Designing an antibody against the BAZ1A bromodomain

How do you grip a surface that water already suits so well? Our site, on the bromodomain of human BAZ1A, is a stretch of loops and helices where charged and polar side chains surround a few hydrophobic ones. A binder has to pay for every polar group it takes out of water.

The target sequence is: GGVHELSAFEQLVVELVRHDDSWPFLKLVSKIQVPDYYDIIKKPIALNIIREKVNKCEYKLASEFIDDIELMFSNCFEYNPRNTSEAKAGTRLQAFFHIQAQKL

We start from this antibody Fv: VH: QVQLQESGPGLVKPSQTLSLTCTVSGYSISSGDYWHWIRQHPGKGLEWIGSINAFGDTDYNPSLKSLVTISADTSKNQFSLKLSSVTAADTAVYYCARTDYEHGIFRLGLDVWGQGTTVTVSS VL: DIQMTQSPSSVSASVGDRVTITCKASQSIRTHVAWYQQKPGKAPEPLIYDASSLQSGVPSRFSGSGSGTDFTLTISSLQPEDFATYYCQQWWATPYTFGQGTKLEIK

In silico complex, binder last:
Amino acid sequence: GGVHELSAFEQLVVELVRHDDSWPFLKLVSKIQVPDYYDIIKKPIALNIIREKVNKCEYKLASEFIDDIELMFSNCFEYNPRNTSEAKAGTRLQAFFHIQAQKL
Amino acid sequence: QVQLQESGPGLVKPSQTLSLTCTVSGYSISSGDYWHWIRQHPGKGLEWIGSINAFGDTDYNPSLKSLVTISADTSKNQFSLKLSSVTAADTAVYYCARTDYEHGIFRLGLDVWGQGTTVTVSS
Amino acid sequence: DIQMTQSPSSVSASVGDRVTITCKASQSIRTHVAWYQQKPGKAPEPLIYDASSLQSGVPSRFSGSGSGTDFTLTISSLQPEDFATYYCQQWWATPYTFGQGTKLEIK
């Protein structure tokens, strides 16, 4: 999209970052803290990277932006069992994202 | 300041239901955060029982899941624990506690605790 | 369930000493550890969250470190009010288990 669509992507990313359950998704998972993460997750992504891609106008379609956000959640659920704090945060933030994404 | 106070009977007979209430003051439980029940067995360590959030979502220790119910009454600013079919093994000091998400910073931990209430399960 | 194993079970120390208490998780839990202090007859009080972050109002002589499976609580110069039992708790996955405690006694 246009300038209006890019502004909408930026606004949505800001709302995700401000959400209390964003803490697992702000930056890429540390390989030092979680050595096996990158053995399991092959397409890592985080909110800071998505926000940077919005700022650089790297998303040509809204679907590409939505796909990166959904990939972020999918990675969380693939790596983290359901009973983990990260997976619980991911479930709540994803529900919030689905509500906000209806406005696109 | 946020304060938590446990209340309920101190003596419960085996096979009955233990029922405790935590009254929260200085903060609305409908505003957010996670609200927990913790217990401490005589001469032993601490055990997490479960939690409830502002939306009514509960999480329970699997060892107690079929026996425990945690609920909230936002009109009274209280959350409650019910533990069914109690035995002497459920004798403990019971605490309520909070996990704070204040200021958008996630703080995995129990930052406010009640003073505790002793429950004895005895015939 | 994730086991949290504290060492030592007890320690005797003098005012002014540096004391280190460790907590080992049975699996990697990143930095998802909290520490608490409990005095006899009282509820636990928070000290540390996220392995190394001090709770508000906690004196700077308390510090935490570690990631993965090995975590440390350090008191740099013991004060009389620091004699208590200390617990770690993991926040990686439910049930959110505690260590068995470390009793810090006056020598």

Numbering runs sequentially along each chain, with no antibody scheme. Binder residues are marked heavy or light, and all others belong to the target. Both the structures and the changes in binding are computed predictions, unconfirmed by measurement. We compare each candidate with the parent sequence, meaning the best design up to that point.

We begin in CDR-L3 with light p.Trp92His, and predicted binding is about the same. Tryptophan rests against Thr84 while its backbone hydrogen-bonds to that of Ser85. The smaller histidine keeps the bond and gives up the packing. Some CDR-L1 packing also goes, but heavy His103 picks up Arg18 and Asp20, which may compensate. The parent sequence stays.

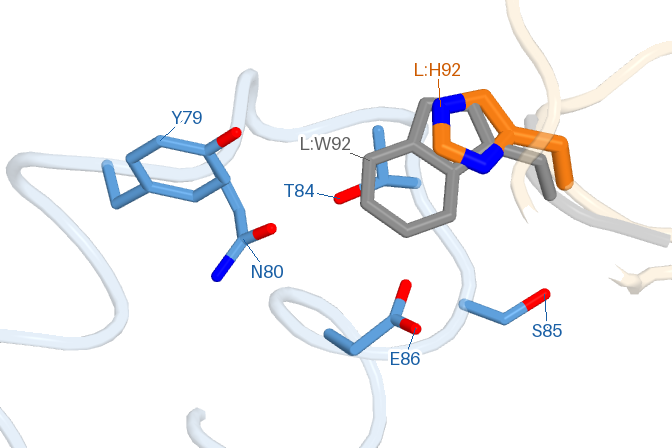
Light p.Trp92His is shown near target Thr84 and Ser85, with the old side chain gray, the new one orange and target residues blue. Only one of the repeated predictions is pictured each time, with dashes for its possible hydrogen bonds; some don't hold up in repeat predictions, and the text doesn't count them.

At the same position, light p.Trp92Tyr outperforms the parent sequence in silico. Like tryptophan, tyrosine lies against Thr84 and holds the backbone bond to Ser85, so the contacts alone do not explain the gain. Its ring may simply fit this junction of loop and helix better. We carry the edit forward.

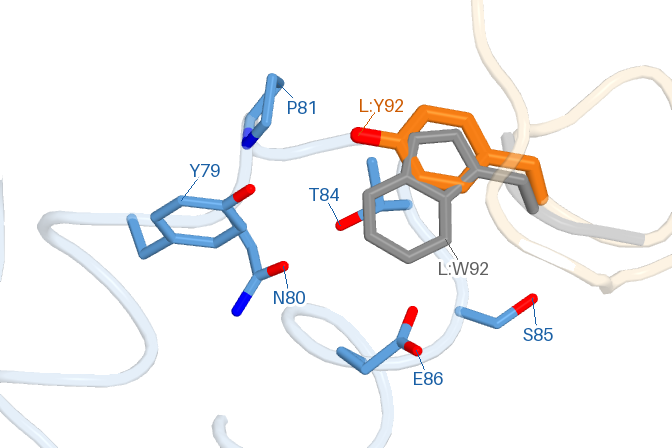
Light p.Trp92Tyr is shown with target Thr84, Ser85 and Glu86.

Now take heavy p.Gly32Tyr + heavy p.Phe55Leu + light p.His32Trp. Predicted binding is far weaker. In the parent sequence, heavy Gly32 in CDR-H1 grazes Asp20, heavy Phe55 in CDR-H2 has no lasting partner, and light His32 in CDR-L1 packs against Glu86 and hydrogen-bonds to it. The candidate cannot be placed reliably on the target, and we cannot single out a responsible edit. None is kept.

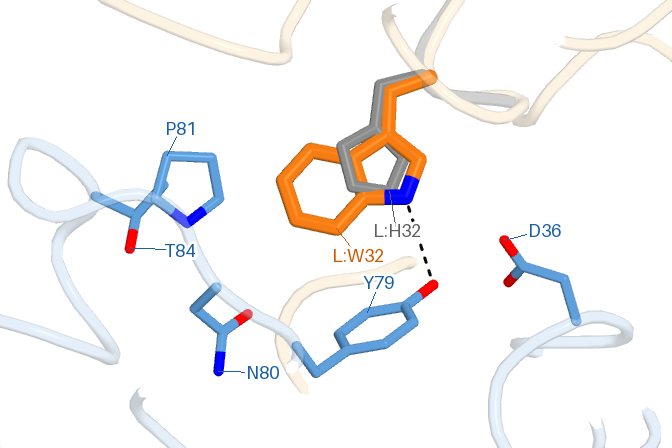
Light p.His32Trp is shown near target Tyr79, Asn80 and Thr84, with the old binder overlaid on the new pose.

With heavy p.Asn53Tyr + heavy p.Gly104Ile + light p.Thr94Tyr, the predicted effect is neutral. Where asparagine only brushes Arg92, heavy Tyr53 in CDR-H2 lies against His19, Asp20 and Arg92. Heavy Ile104 in CDR-H3 turns a glancing touch on Leu26 into packing. Light Tyr94 in CDR-L3 preserves threonine's backbone bonds to Asn83 and its contact with Lys88. Meanwhile Trp23 trades heavy Phe106 for heavy Tyr101 and heavy Arg107. Extra contact need not improve a prediction, and the parent sequence stands.

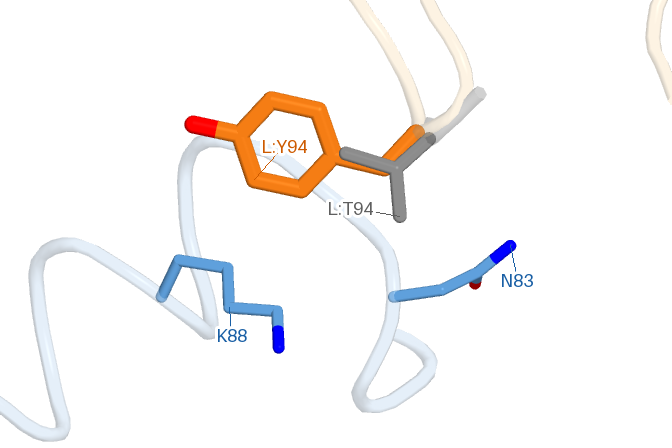
Light p.Thr94Tyr is shown with target Asn83 and Lys88.

For heavy p.Tyr101His + light p.His32Trp, predicted affinity is probably lower. In CDR-H3, heavy His101 hardly reaches Asp20, which tyrosine packs against. Light Trp32 spreads over Trp23, Ser85 and Glu86 but lacks histidine's hydrogen bond to Glu86. The binder also shifts, and heavy Tyr34 leaves Arg92 for Asp20 and Asp21. The lost hydrogen bonds may outweigh the new contacts, though either edit could be the cause. We keep neither.

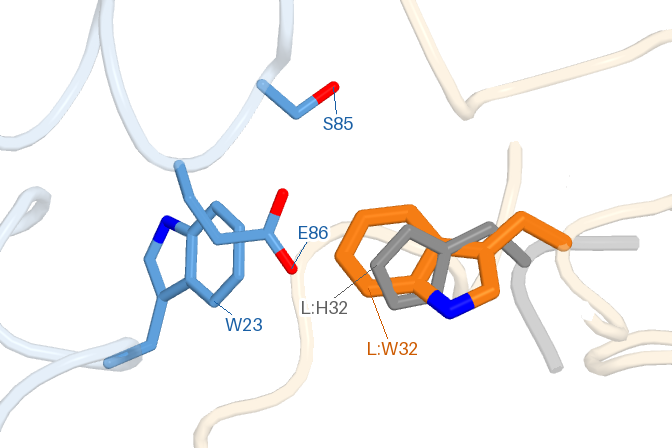
Light p.His32Trp is shown with target Trp23, Ser85 and Glu86.

With heavy p.Asn53His + heavy p.Phe55Ser + light p.His32Tyr, predicted binding is stronger. The heavy positions have little or no hold on the target before or after. Light Tyr32 retains both the packing and the hydrogen bond at Glu86 and also reaches Trp23. A ring tipped with a hydroxyl plausibly suits an aromatic neighbour beside a carboxylate, but the credit belongs to the set, which becomes the parent sequence.

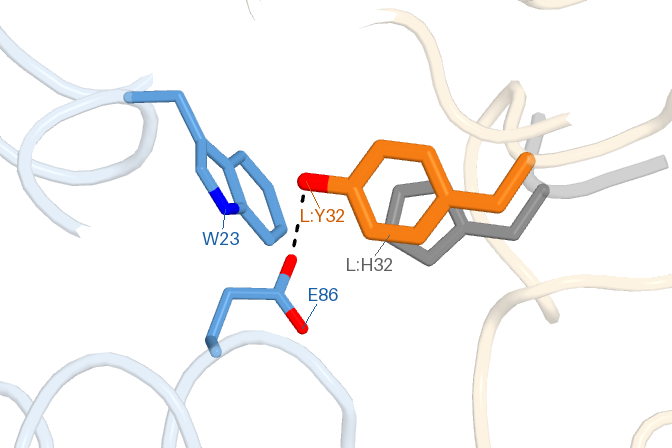
Light p.His32Tyr is shown with target Trp23 and Glu86.

In CDR-H1, heavy p.Tyr34Phe is predicted to destabilize the complex severely. Tyrosine leans on Arg92, a helix residue, and hydrogen-bonds to it. With phenylalanine, no dependable binding arrangement emerges. Because only the hydroxyl is removed, we can reasonably infer that its hydrogen bond helps anchor the binder. Tyrosine stays.

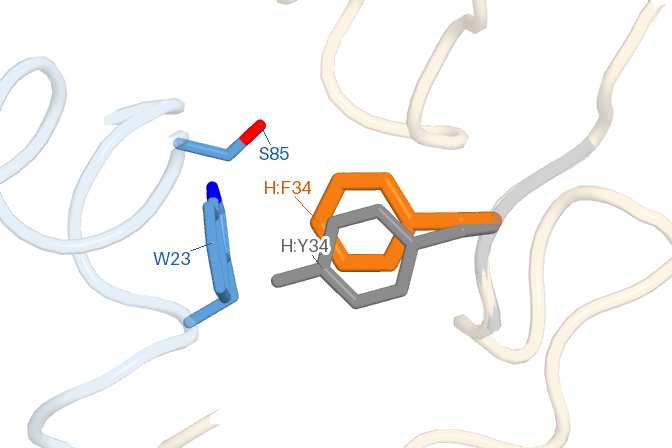
Heavy p.Tyr34Phe is shown near target Trp23 and Ser85, with the old binder overlaid on the new pose.

The pair heavy p.Asp33Arg + light p.Thr94Tyr leaves predicted affinity essentially level. Heavy Asp33 in CDR-H1 has no consistent partner, whereas arginine forms a salt bridge and a backbone hydrogen bond with Asp20. Light Tyr94 keeps the backbone bonds to Asn83 and rests on Lys88. Salt bridges also appear at Arg92, while light Arg30 loses Val34. Perhaps the new charge pairs only repay the cost of shedding water. We set the pair aside.

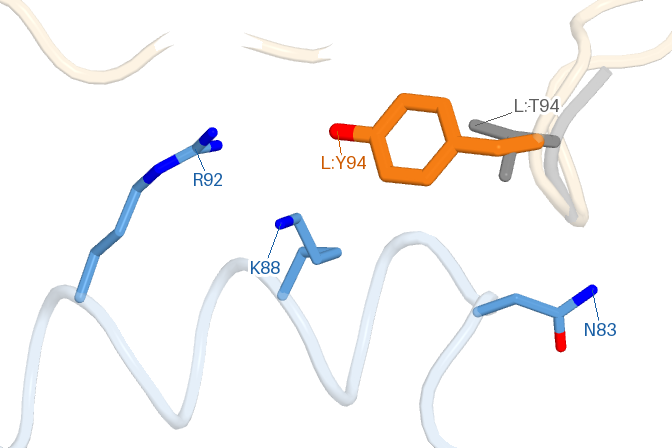
Light p.Thr94Tyr is shown with target Asn83, Lys88 and Arg92.

In CDR-L1, light p.Thr31His probably underperforms in silico. Both residues merely skim Gln33, so the direct contact explains little. Any cost may be indirect, since light Arg30 slips off Val34 and heavy Asp33 comes close to Asp20, another negative charge. We retain threonine.

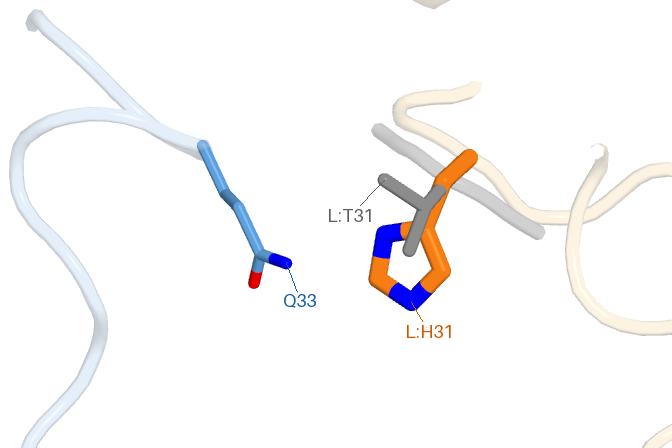
Light p.Thr31His is shown with target Gln33.

For heavy p.Asp59Pro, in CDR-H2, the predicted effect is strongly negative. Aspartate forms a salt bridge with Lys88 on the target helix, and uncharged proline scarcely meets that lysine. New contacts elsewhere, including a bridge from heavy Asp57 to Arg92, do not make up the difference. The missing charge is a likely cause, although proline may also distort the backbone. Aspartate remains.

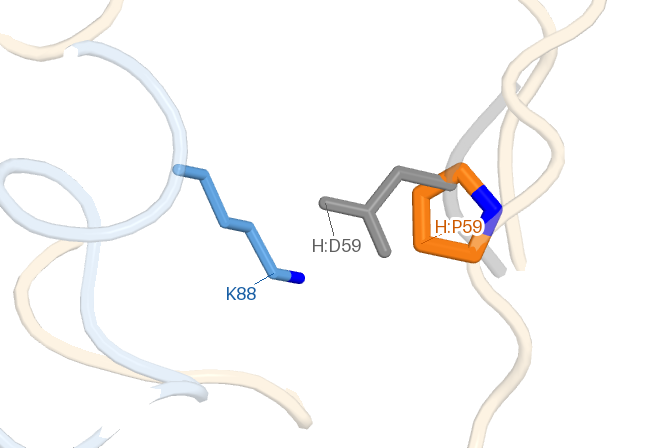
Heavy p.Asp59Pro is shown with target Lys88.

Consider heavy p.His53Asn + heavy p.Ser55Phe + light p.Ala93Glu. Predicted affinity is much lower, and the candidate's position on the target is uncertain. The heavy edits replace residues with no stable contact, restoring ones that earlier parent sequences tolerate. Suspicion therefore falls on CDR-L3, where light Ala93 nestles against Asn83 and Thr84 and a long, charged glutamate may not fit. That edit is not tested alone, however. We drop all three.

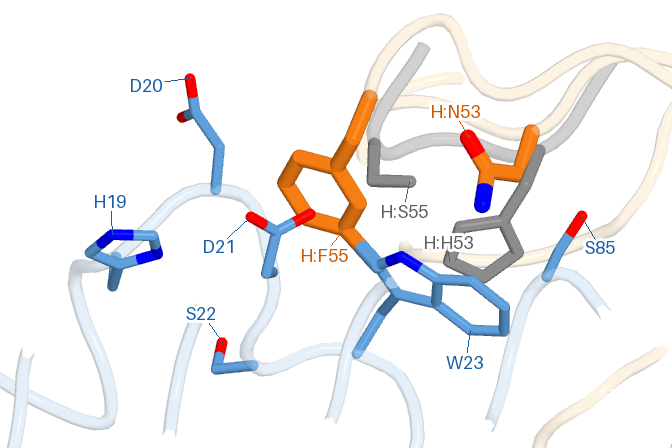
Heavy p.His53Asn + heavy p.Ser55Phe is shown near target Asp20, Asp21 and Trp23, with the old binder overlaid on the new pose.

The pair heavy p.Asp33Tyr + heavy p.His103Met is predicted to stabilize the complex greatly. Neither old residue engages the target steadily. Now heavy Tyr33 lies along Asp20 and Asp21 and hydrogen-bonds to Asp21 and Trp23, while heavy Met103 in CDR-H3 settles against Arg18. Heavy His53 also gains a hydrogen bond to Arg92. A neutral, polar ring should suit this acidic loop better than another acid, and methionine can cover the hydrocarbon part of an arginine. We cannot separate their shares, and both go forward.

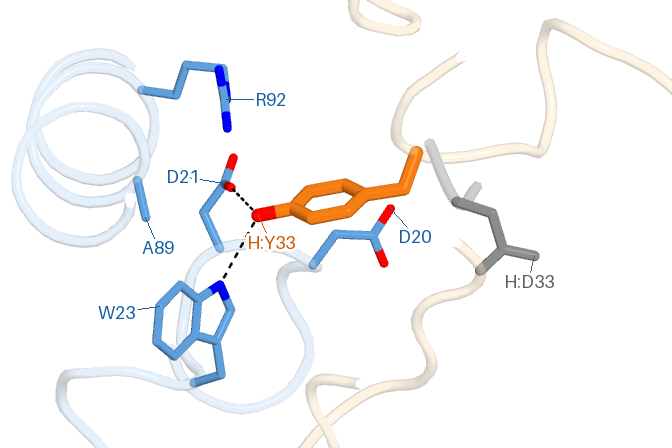
Heavy p.Asp33Tyr is shown with target Asp20, Asp21, Trp23 and Arg92.

With heavy p.Met103His + light p.Thr94Asn, predicted binding is far weaker. Histidine gives up methionine's contact with Arg18. Light Asn94 keeps its backbone bonds to Asn83 but loses threonine's side-chain bond there, along with the packing on Lys88. The binder moves, and heavy Tyr33 loses its hydrogen bonds to Asp21 and Trp23. Its grip thus seems to depend on support from one or both edited positions. The parent sequence holds.

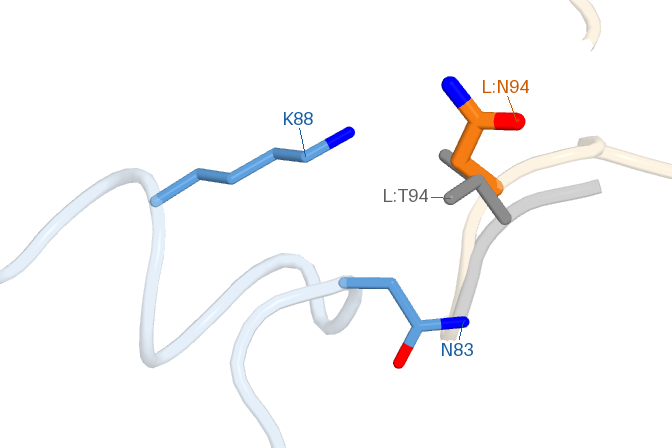
Light p.Thr94Asn is shown with target Asn83 and Lys88.

In CDR-H3, heavy p.Tyr101Met performs about as well as the parent sequence in silico. Methionine still covers Asp20 and Trp23, though it lacks tyrosine's hydrogen bond to the Trp23 backbone. Packing may matter more here than that bond, which fits the poor reach of histidine earlier. We stay with tyrosine.

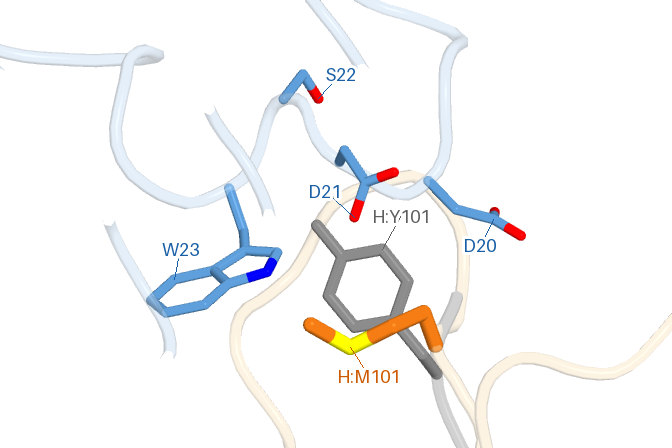
Heavy p.Tyr101Met is shown with target Asp20 through Trp23.

The best design overall carries heavy p.Asp33Tyr + p.Asn53His + p.Phe55Ser + p.His103Met and light p.His32Tyr + p.Trp92Tyr. Its predicted binding is far stronger than that of the start, and its interface is modelled with confidence.

Its sequence is: VH: QVQLQESGPGLVKPSQTLSLTCTVSGYSISSGYYWHWIRQHPGKGLEWIGSIHASGDTDYNPSLKSLVTISADTSKNQFSLKLSSVTAADTAVYYCARTDYEMGIFRLGLDVWGQGTTVTVSS VL: DIQMTQSPSSVSASVGDRVTITCKASQSIRTYVAWYQQKPGKAPEPLIYDASSLQSGVPSRFSGSGSGTDFTLTISSLQPEDFATYYCQQWYATPYTFGQGTKLEIK

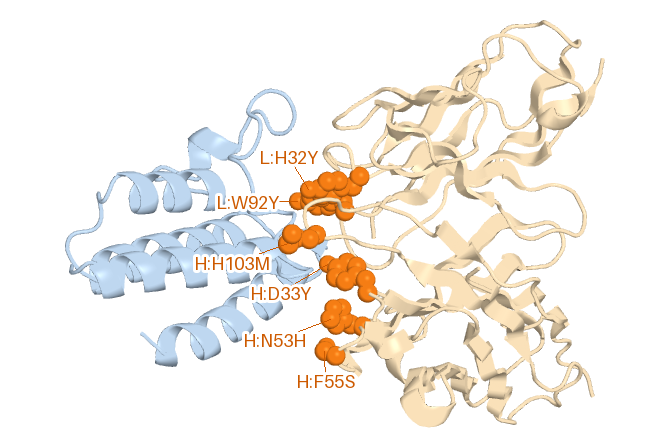
The whole final complex is shown with the target pale blue, the binder pale orange and side chains that differ from the start as orange spheres.

So what does this target want? From Arg18 to Trp23, the predictions favor uncharged side chains with reach: heavy Tyr33 together with heavy Met103, and tyrosine or methionine at heavy position 101. Along the helix bearing Glu86, Lys88 and Arg92, they favor specific polar partners, with a hydroxyl from light Tyr32, a negative charge from heavy Asp59 and a hydroxyl from heavy Tyr34, respectively. From Asn83 to Ser85, they favor backbone hydrogen bonds from CDR-L3, with light Tyr92, a small light Ala93 and light Thr94.

The predictions argue most clearly against removing the hydroxyl of heavy Tyr34 or replacing heavy Asp59 with proline. More tentatively, they discourage histidine at light position 31, tryptophan at light position 32 and glutamate at light position 93. Added bulk or salt bridges need not help, so check that a new contact leaves the existing polar anchors in place.